Scientist: I have a 93-residue minibinder against the small, acid-soluble spore protein Tlp from Psychrobacillus.

The target sequence is: MPKTKRGPNDRANSEERLKKTIRHMEAAEIAMEYAPKEDVAAIKKKNEHRAESIEELEKEIKSAEKTGLKGYL

The starting design is: HMSPKERKAAEEKLAKNLRTMLVSGLGEEAEPALEKMSLKELGETLIQAGKERGISKKDVKAAENALKEVLKNGPSPETIQTLLAFAVKVFGF

The predicted pose of the binder on its target:
């Protein structure tokens, strides 16, 4: 039921996606420790994309915090 | 050929790694149940997830054989790689 406005729900969704992305990076790091060399490059590339996603999610969370503080004047 | 202490440490490390990968793949709501699982149960959970997600019968059988070998003789580099590579295929890490 998408009756939510921007703010807390948007931040909570971004925080959940951030946590999930970090956990996927952690699992990928474990996999790289044991993977054959040819598989490591593919996993590493996925983690580079995850790092970019983390940066975007952190910006979204910071923006949502800013919106949440807007009424302080 | 590993000592009992080395085998126990290898089993604990594999269980920890499997649990981390399963939490990532199944979601955080699964973590309390996964924390209670033995190495055998963690391996069986991974294999079942692969079956449910349509992983090939060949790869499922290889993972099953690797788990049997781990439980019988302890983890080896080959069985660890087989199980963890299977987890990559199941969850797309």
């Amino acid at each position: 039921m998408p009756k939510t406005k921007r703010g807390p729900n948007d931040r909570a969704n971004s925080e959940e996606r951030l946590k999930k992305t970090i956990r996927h990076m952690e699992a990928a790091e474990i996999a790289m420790e044991y993977a054959p060399k040819e598989d490591v490059a593919a996993i590493k590339k996925k983690n580079e994309h995850r790092a970019e996603s983390i940066e975007e999610l952190e910006k979204e969370i910071k923006s949502a915090e800013k919106t949440g503080l807007k009424g302080y004047l | 050929h590993m000592s009992p202490k080395e085998r126990k440490a290898a089993e604990e490390k594999l269980a920890k790694n499997l649990r981390t990968m399963l939490v990532s793949g199944l979601g955080e709501e699964a973590e309390p149940a996964l924390e209670k699982m033995s190495l055998k149960e963690l391996g069986e959970t991974l294999i079942q997830a692969g079956k449910e997600r349509g992983i090939s019968k060949k790869d499922v059988k290889a993972a099953e054989n690797a788990l049997k070998e781990v439980l019988k003789n302890g983890p080896s580099p080959e069985t660890i790689q087989t199980l963890l590579a299977f987890a990559v295929k199941v969850f797309g890490f």

How does it sit?

Colleague: All structures and binding outcomes here are computed predictions, not laboratory measurements. Binder helix 1 lays Asn17, Thr20 and Met21 against target Ile30, flanked by salt bridges from binder Lys13 and Glu28 to target Glu33 and Arg23. Helix 5 meets target Tyr34, and the binder's terminal Phe93 covers target His24, Ala27 and Ala28. Each variant is compared with the template, meaning the best design so far.

Scientist: Is M21Q predicted to improve on the template?

Colleague: No, it is a step backward. Binder Met21 lies against target Ala27, Ile30 and Ala31, whereas the glutamine variant has no reliable pose. A polar amide probably suits that nonpolar patch poorly.

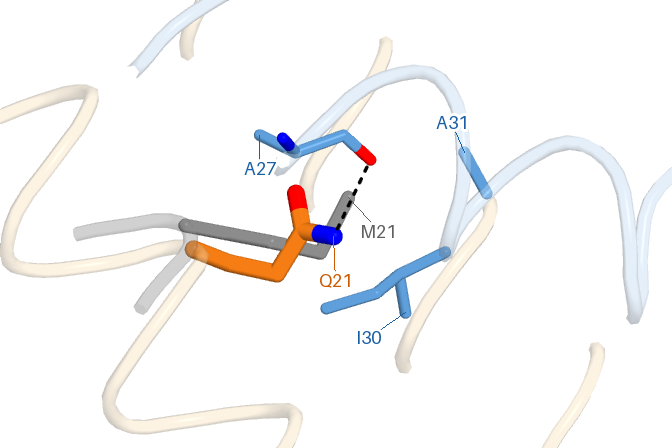
M21Q beside target Ala27, Ile30 and Ala31, with the old side chain gray, the new one orange and target residues blue. The close-ups each come from a single predicted structure, whose polar contacts are dashed; only those that persist from model to model count as bonds in the text.

Scientist: Does N17W compromise recognition of the target?

Colleague: Yes, predicted recognition suffers. Binder Asn17 rests on target Ile30, but with tryptophan the complex cannot be placed with confidence. The large ring may not fit there.

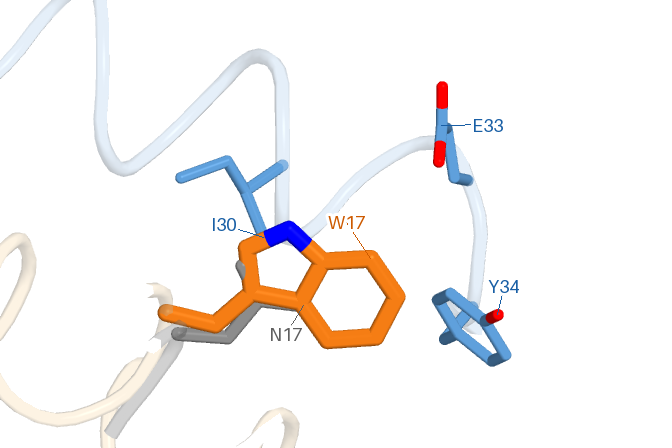
N17W near target Ile30, Glu33 and Tyr34.

Scientist: Would ordering E28Q give me a better binder?

Colleague: No, an equivalent one is predicted. Binder Glu28, in helix 2, touches target Lys19 and pairs with Arg23. Neutral glutamine only grazes that arginine, so this salt bridge appears dispensable.

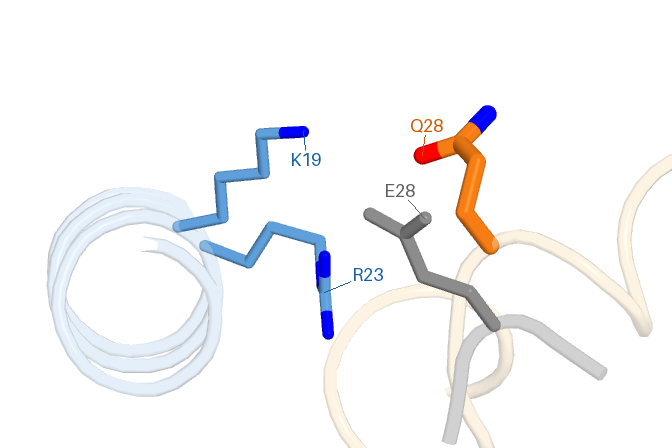
E28Q with target Lys19 and Arg23.

Scientist: Would L84I be a stronger or a weaker candidate?

Colleague: Stronger, by prediction, and it becomes the template. In binder helix 5, leucine contacts target Tyr34, while isoleucine reaches Ala31 as well. Branching nearer the backbone may fit this nonpolar surface more closely.

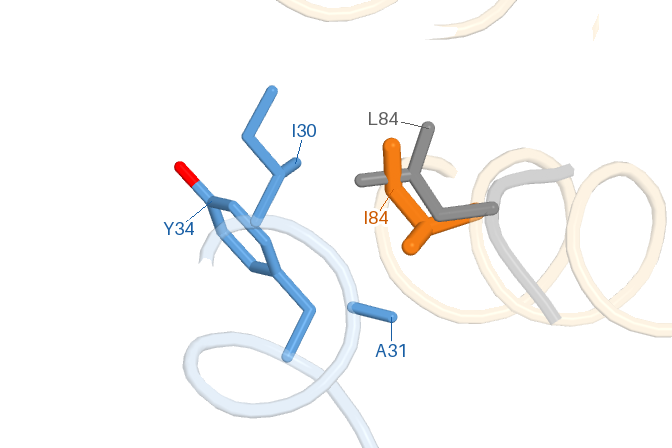
L84I with target Ile30, Ala31 and Tyr34.

Scientist: Does E31K bind more tightly than the template?

Colleague: No, modelled binding is essentially unchanged. Binder Glu31, in helix 2, forms a salt bridge with target Arg23, and lysine finds no lasting contact. New hydrogen bonds elsewhere, including binder Asn17 to target Tyr34, may compensate.

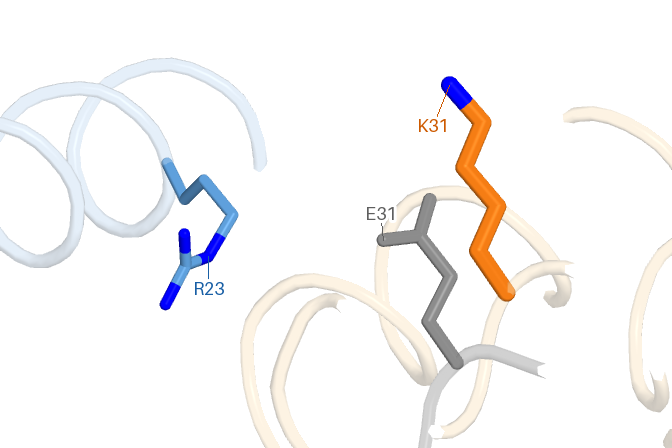
E31K with target Arg23.

Scientist: Is S24A expected to keep, gain or lose binding?

Colleague: It is expected to gain, and is carried forward. In this template, Ser24 of binder helix 1 leans on target Arg23. Alanine does too, and also touches target His24, hydrogen bonding to it through the backbone. A plain methyl group seems to nestle better here.

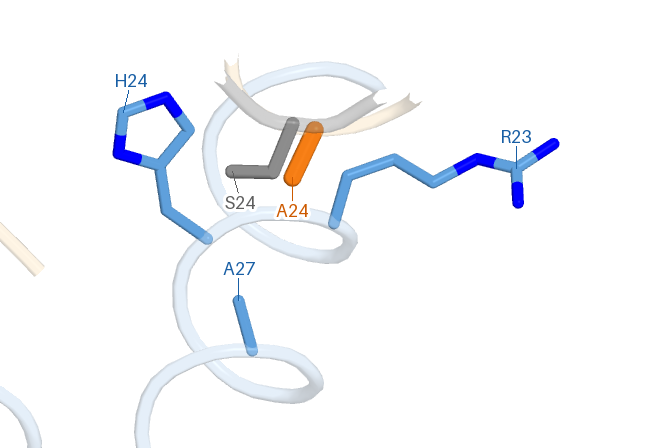
S24A with target Arg23, His24 and Ala27.

Scientist: Is T20I predicted to be an improvement?

Colleague: No, it is roughly equal. Threonine and isoleucine both meet target Ile30, so the greasier side chain finds no new partner. Binder Phe93 loses its backbone hydrogen bond to target Arg50 without evident cost.

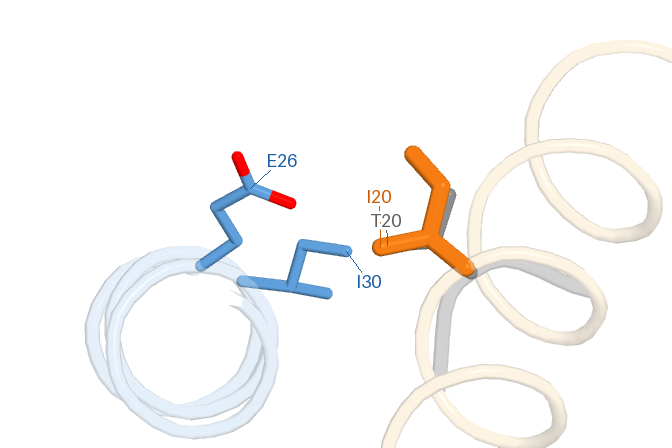
T20I with target Glu26 and Ile30.

Scientist: Does F93W compromise recognition?

Colleague: Yes, computed recognition is poorer. At the binder's tail, both rings cover target His24 and Ala27, but tryptophan loses the backbone bond to target Arg50. T20I loses that bond harmlessly, so the ring's bulk may matter more.

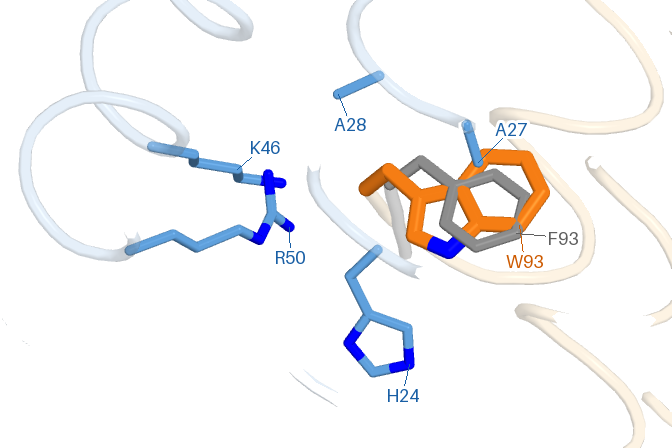
F93W with target His24, Ala27, Ala28, Lys46 and Arg50.

Scientist: Would V88L give me a better binder than I have now?

Colleague: No, the prediction is an equivalent binder. Val88 in binder helix 5 skims target Ala31, and leucine settles against it. Meanwhile binder Gln81 loses touch with target Pro36, so gains and losses may cancel.

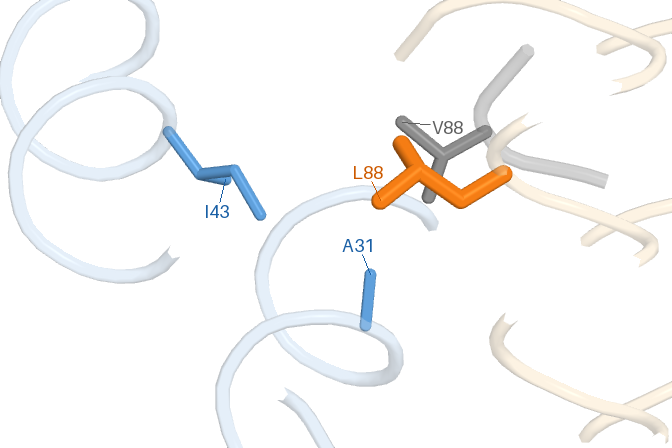
V88L with target Ala31 and Ile43.

Scientist: Would E31L make a stronger or a weaker candidate?

Colleague: Neither; it is modelled as equivalent. Leucine trades the salt bridge with target Arg23 for a glancing touch, again suggesting that this binder position needs no negative charge.

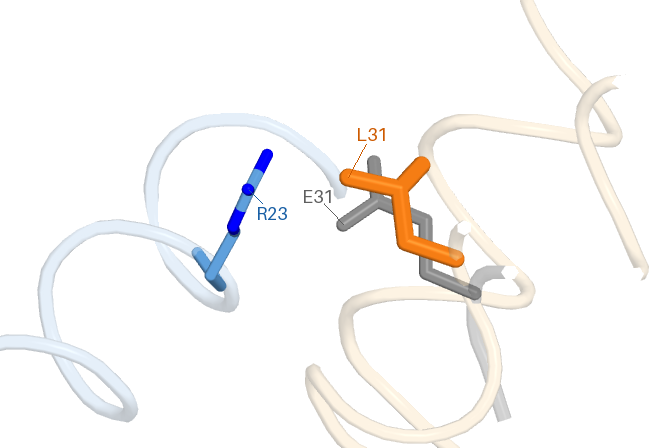
E31L with target Arg23.

Scientist: Does the variant with N17M, Q81V and F93Q bind more tightly?

Colleague: No, predicted binding is weaker. Binder Met17 and Val81 touch target Tyr34 without the hydrogen bonds of the amides they replace. Binder Gln93 keeps target Ala27 but loses His24 and Arg50, and the salt bridge to target Glu33 also goes. No single substitution can take the blame.

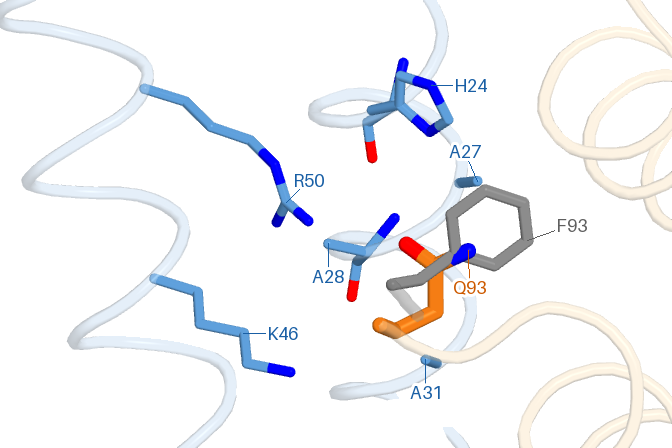
F93Q with target His24, Ala27, Ala28 and Arg50.

Scientist: Should I expect N17D to keep, gain or lose binding?

Colleague: Expect it to keep binding. Aspartate, similar in size to asparagine, preserves the contact with target Ile30 and the hydrogen bond to Tyr34. That apparently suffices despite the like charge of target Glu33 nearby.

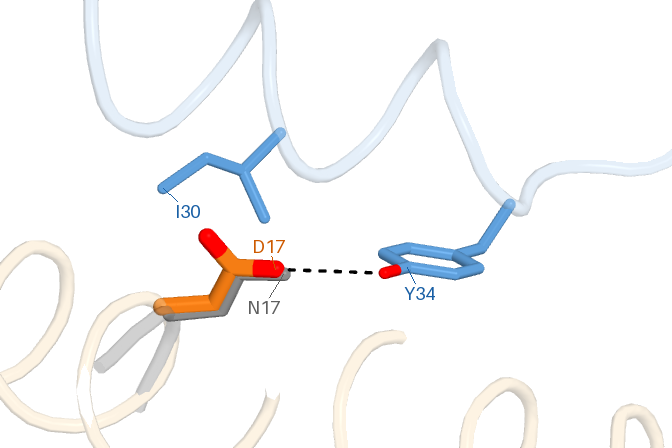
N17D with target Ile30 and Tyr34.

Scientist: Is Q81M predicted to improve on the template?

Colleague: No, the two are about level. Gln81 in binder helix 5 hydrogen bonds to the backbone of target Tyr34 and rests on Pro36. Methionine retains only the proline contact, so the bond looks optional.

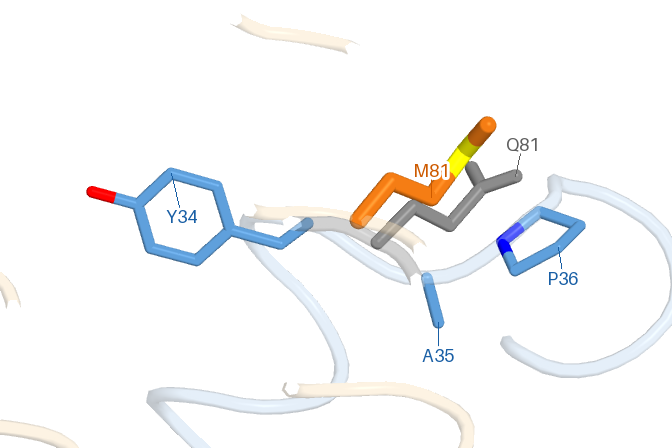
Q81M with target Tyr34, Ala35 and Pro36.

Scientist: Do E31D, G92R and F93Q together compromise recognition?

Colleague: Yes, recognition is predicted to decline. Binder Asp31 hardly reaches target Arg23, binder Arg92 merely brushes target Lys46, and binder Gln93 has no stable partner. Both backbone bonds to target Arg50 disappear. A loosened tail is a plausible cause, though the effects cannot be separated.

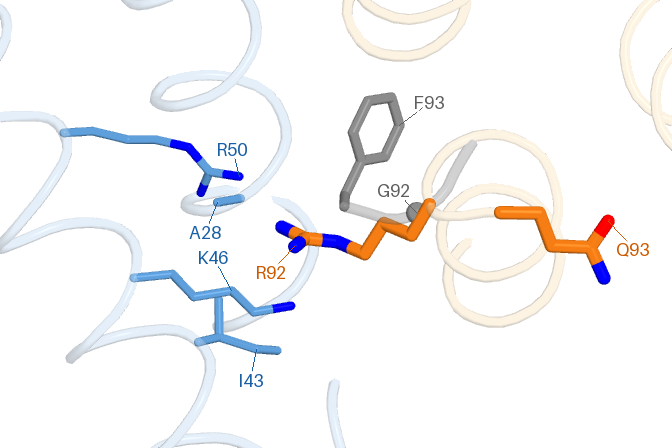
F93Q and G92R near target Ala28, Ile43, Lys46 and Arg50, with the old binder laid onto the new pose.

Scientist: Would ordering T20K get me a better binder?

Colleague: No, a comparable one is expected. Like threonine, lysine lies against target Ile30, presumably using the hydrocarbon part of its side chain.

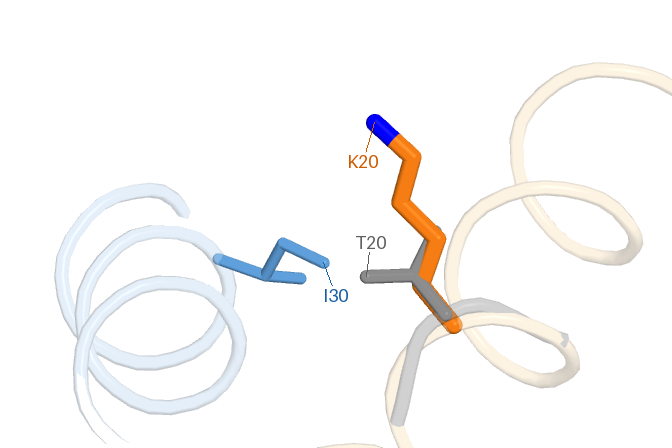
T20K with target Ile30.

Scientist: Would combining M21V, Q81M and I84M make a stronger or a weaker candidate?

Colleague: Far weaker, the predictions say. Binder Val21 keeps target Ala27 but loses Ile30, and binder Met84 keeps target Tyr34 but loses Ala31. Binder Met81 sits on target Ala35 and Pro36, without glutamine's hydrogen bond. Since Q81M alone is neutral, suspicion falls on thinner packing from the other two.

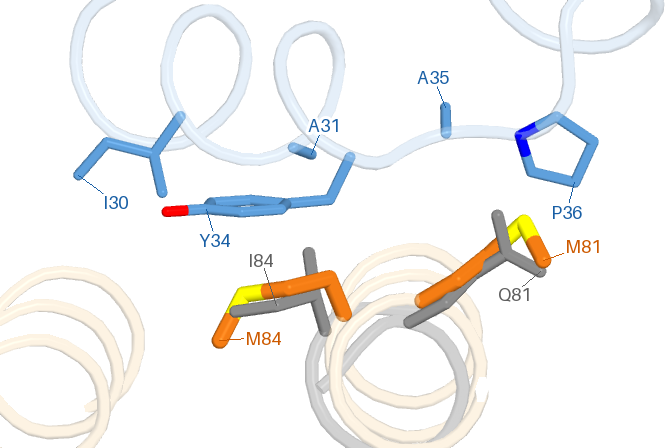
Q81M and I84M with target Ile30, Ala31, Tyr34, Ala35 and Pro36.

Scientist: Does the variant with E31V, Q81R and F93Y bind more tightly?

Colleague: No, computed binding is much the same. Binder Val31 and Arg81 give up their polar bonds and only graze target Arg23 and Tyr34, respectively. Binder Tyr93 loses the bond to target Arg50 but still covers His24 and Ala27, suggesting that a similar ring can stand in for phenylalanine.

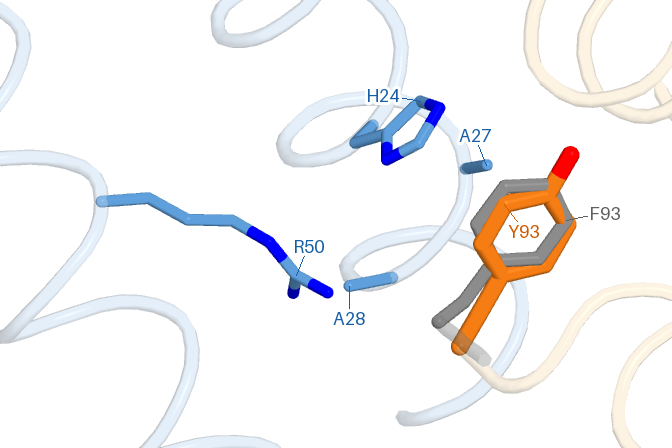
F93Y with target His24, Ala27, Ala28 and Arg50.

Scientist: Are A9K, A85M and G92H together expected to keep, gain or lose binding?

Colleague: A gain is expected, and all three enter the template. Ala85 in binder helix 5 has no lasting contact, whereas methionine reaches target Ala35, Pro36 and Asp39. Binder position 9, in helix 1, has no steady partner either way, and binder His92 keeps glycine's backbone bond to target Arg50. The added packing is the likeliest explanation, but no variant isolates it.

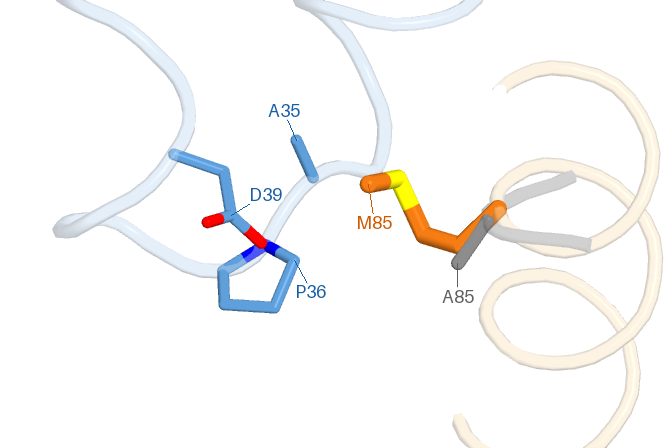
A85M with target Ala35, Pro36 and Asp39.

Scientist: Is the variant with Q81M, I84V and F93A predicted to be an improvement?

Colleague: No, it is a setback. Binder Met81 loses the hydrogen bond to target Tyr34, while binder Val84 keeps its partners and adds target Ile30. Binder Ala93 holds target Ala27 and Arg50 but loses His24. The missing ring may be responsible, although three things change at once.

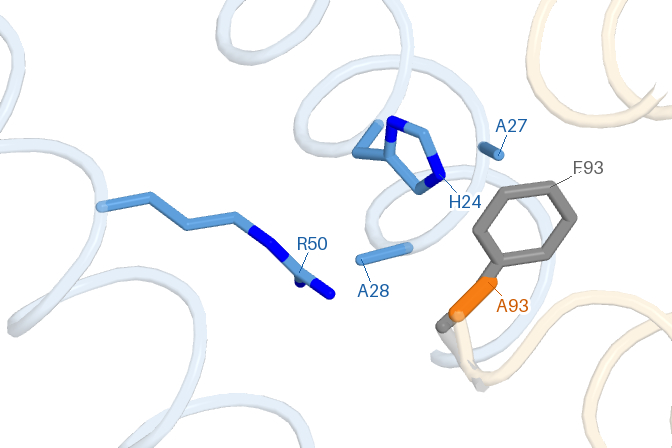
F93A with target His24, Ala27, Ala28 and Arg50.

Scientist: Which design is best overall?

Colleague: The one carrying A9K, S24A, L84I, A85M and G92H. It is predicted to be far better than the start, with a confidently modelled interface.

Its sequence is: HMSPKERKKAEEKLAKNLRTMLVAGLGEEAEPALEKMSLKELGETLIQAGKERGISKKDVKAAENALKEVLKNGPSPETIQTLIMFAVKVFHF

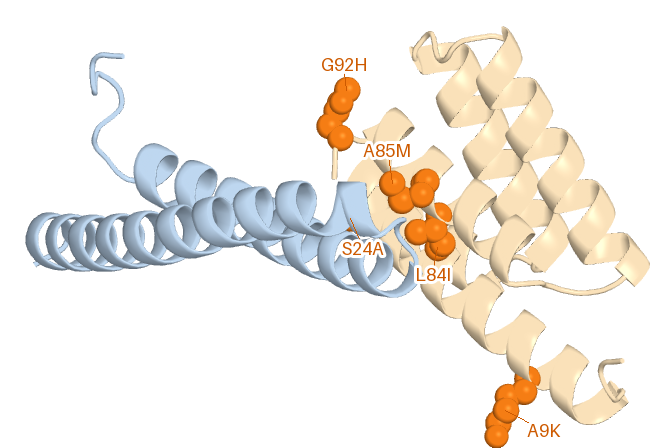
The final complex, with the target pale blue, the binder pale orange and side chains that differ from the start as orange spheres.

Scientist: What does this target want from a binder?

Colleague: The predictions favor close nonpolar packing along target Ala27, Ile30, Ala31 and Tyr34, supplied by binder Met21 and Ile84. They also favor a small alanine at binder position 24 beside target Arg23, and a phenylalanine-sized ring at binder position 93 over target His24. Binder Met85 probably helps by extending the interface to target Asp39.

Binder position 17 suits a small hydrogen-bonding residue. Positions 20, 28, 31, 81 and 88 tolerate the single substitutions tried, even where a salt bridge or hydrogen bond is lost. The predictions argue against glutamine at binder position 21 and tryptophan at 17 or 93. Less certainly, because the evidence comes from combined substitutions, they disfavor shortening binder Met21, putting methionine at 84 or removing the ring at 93.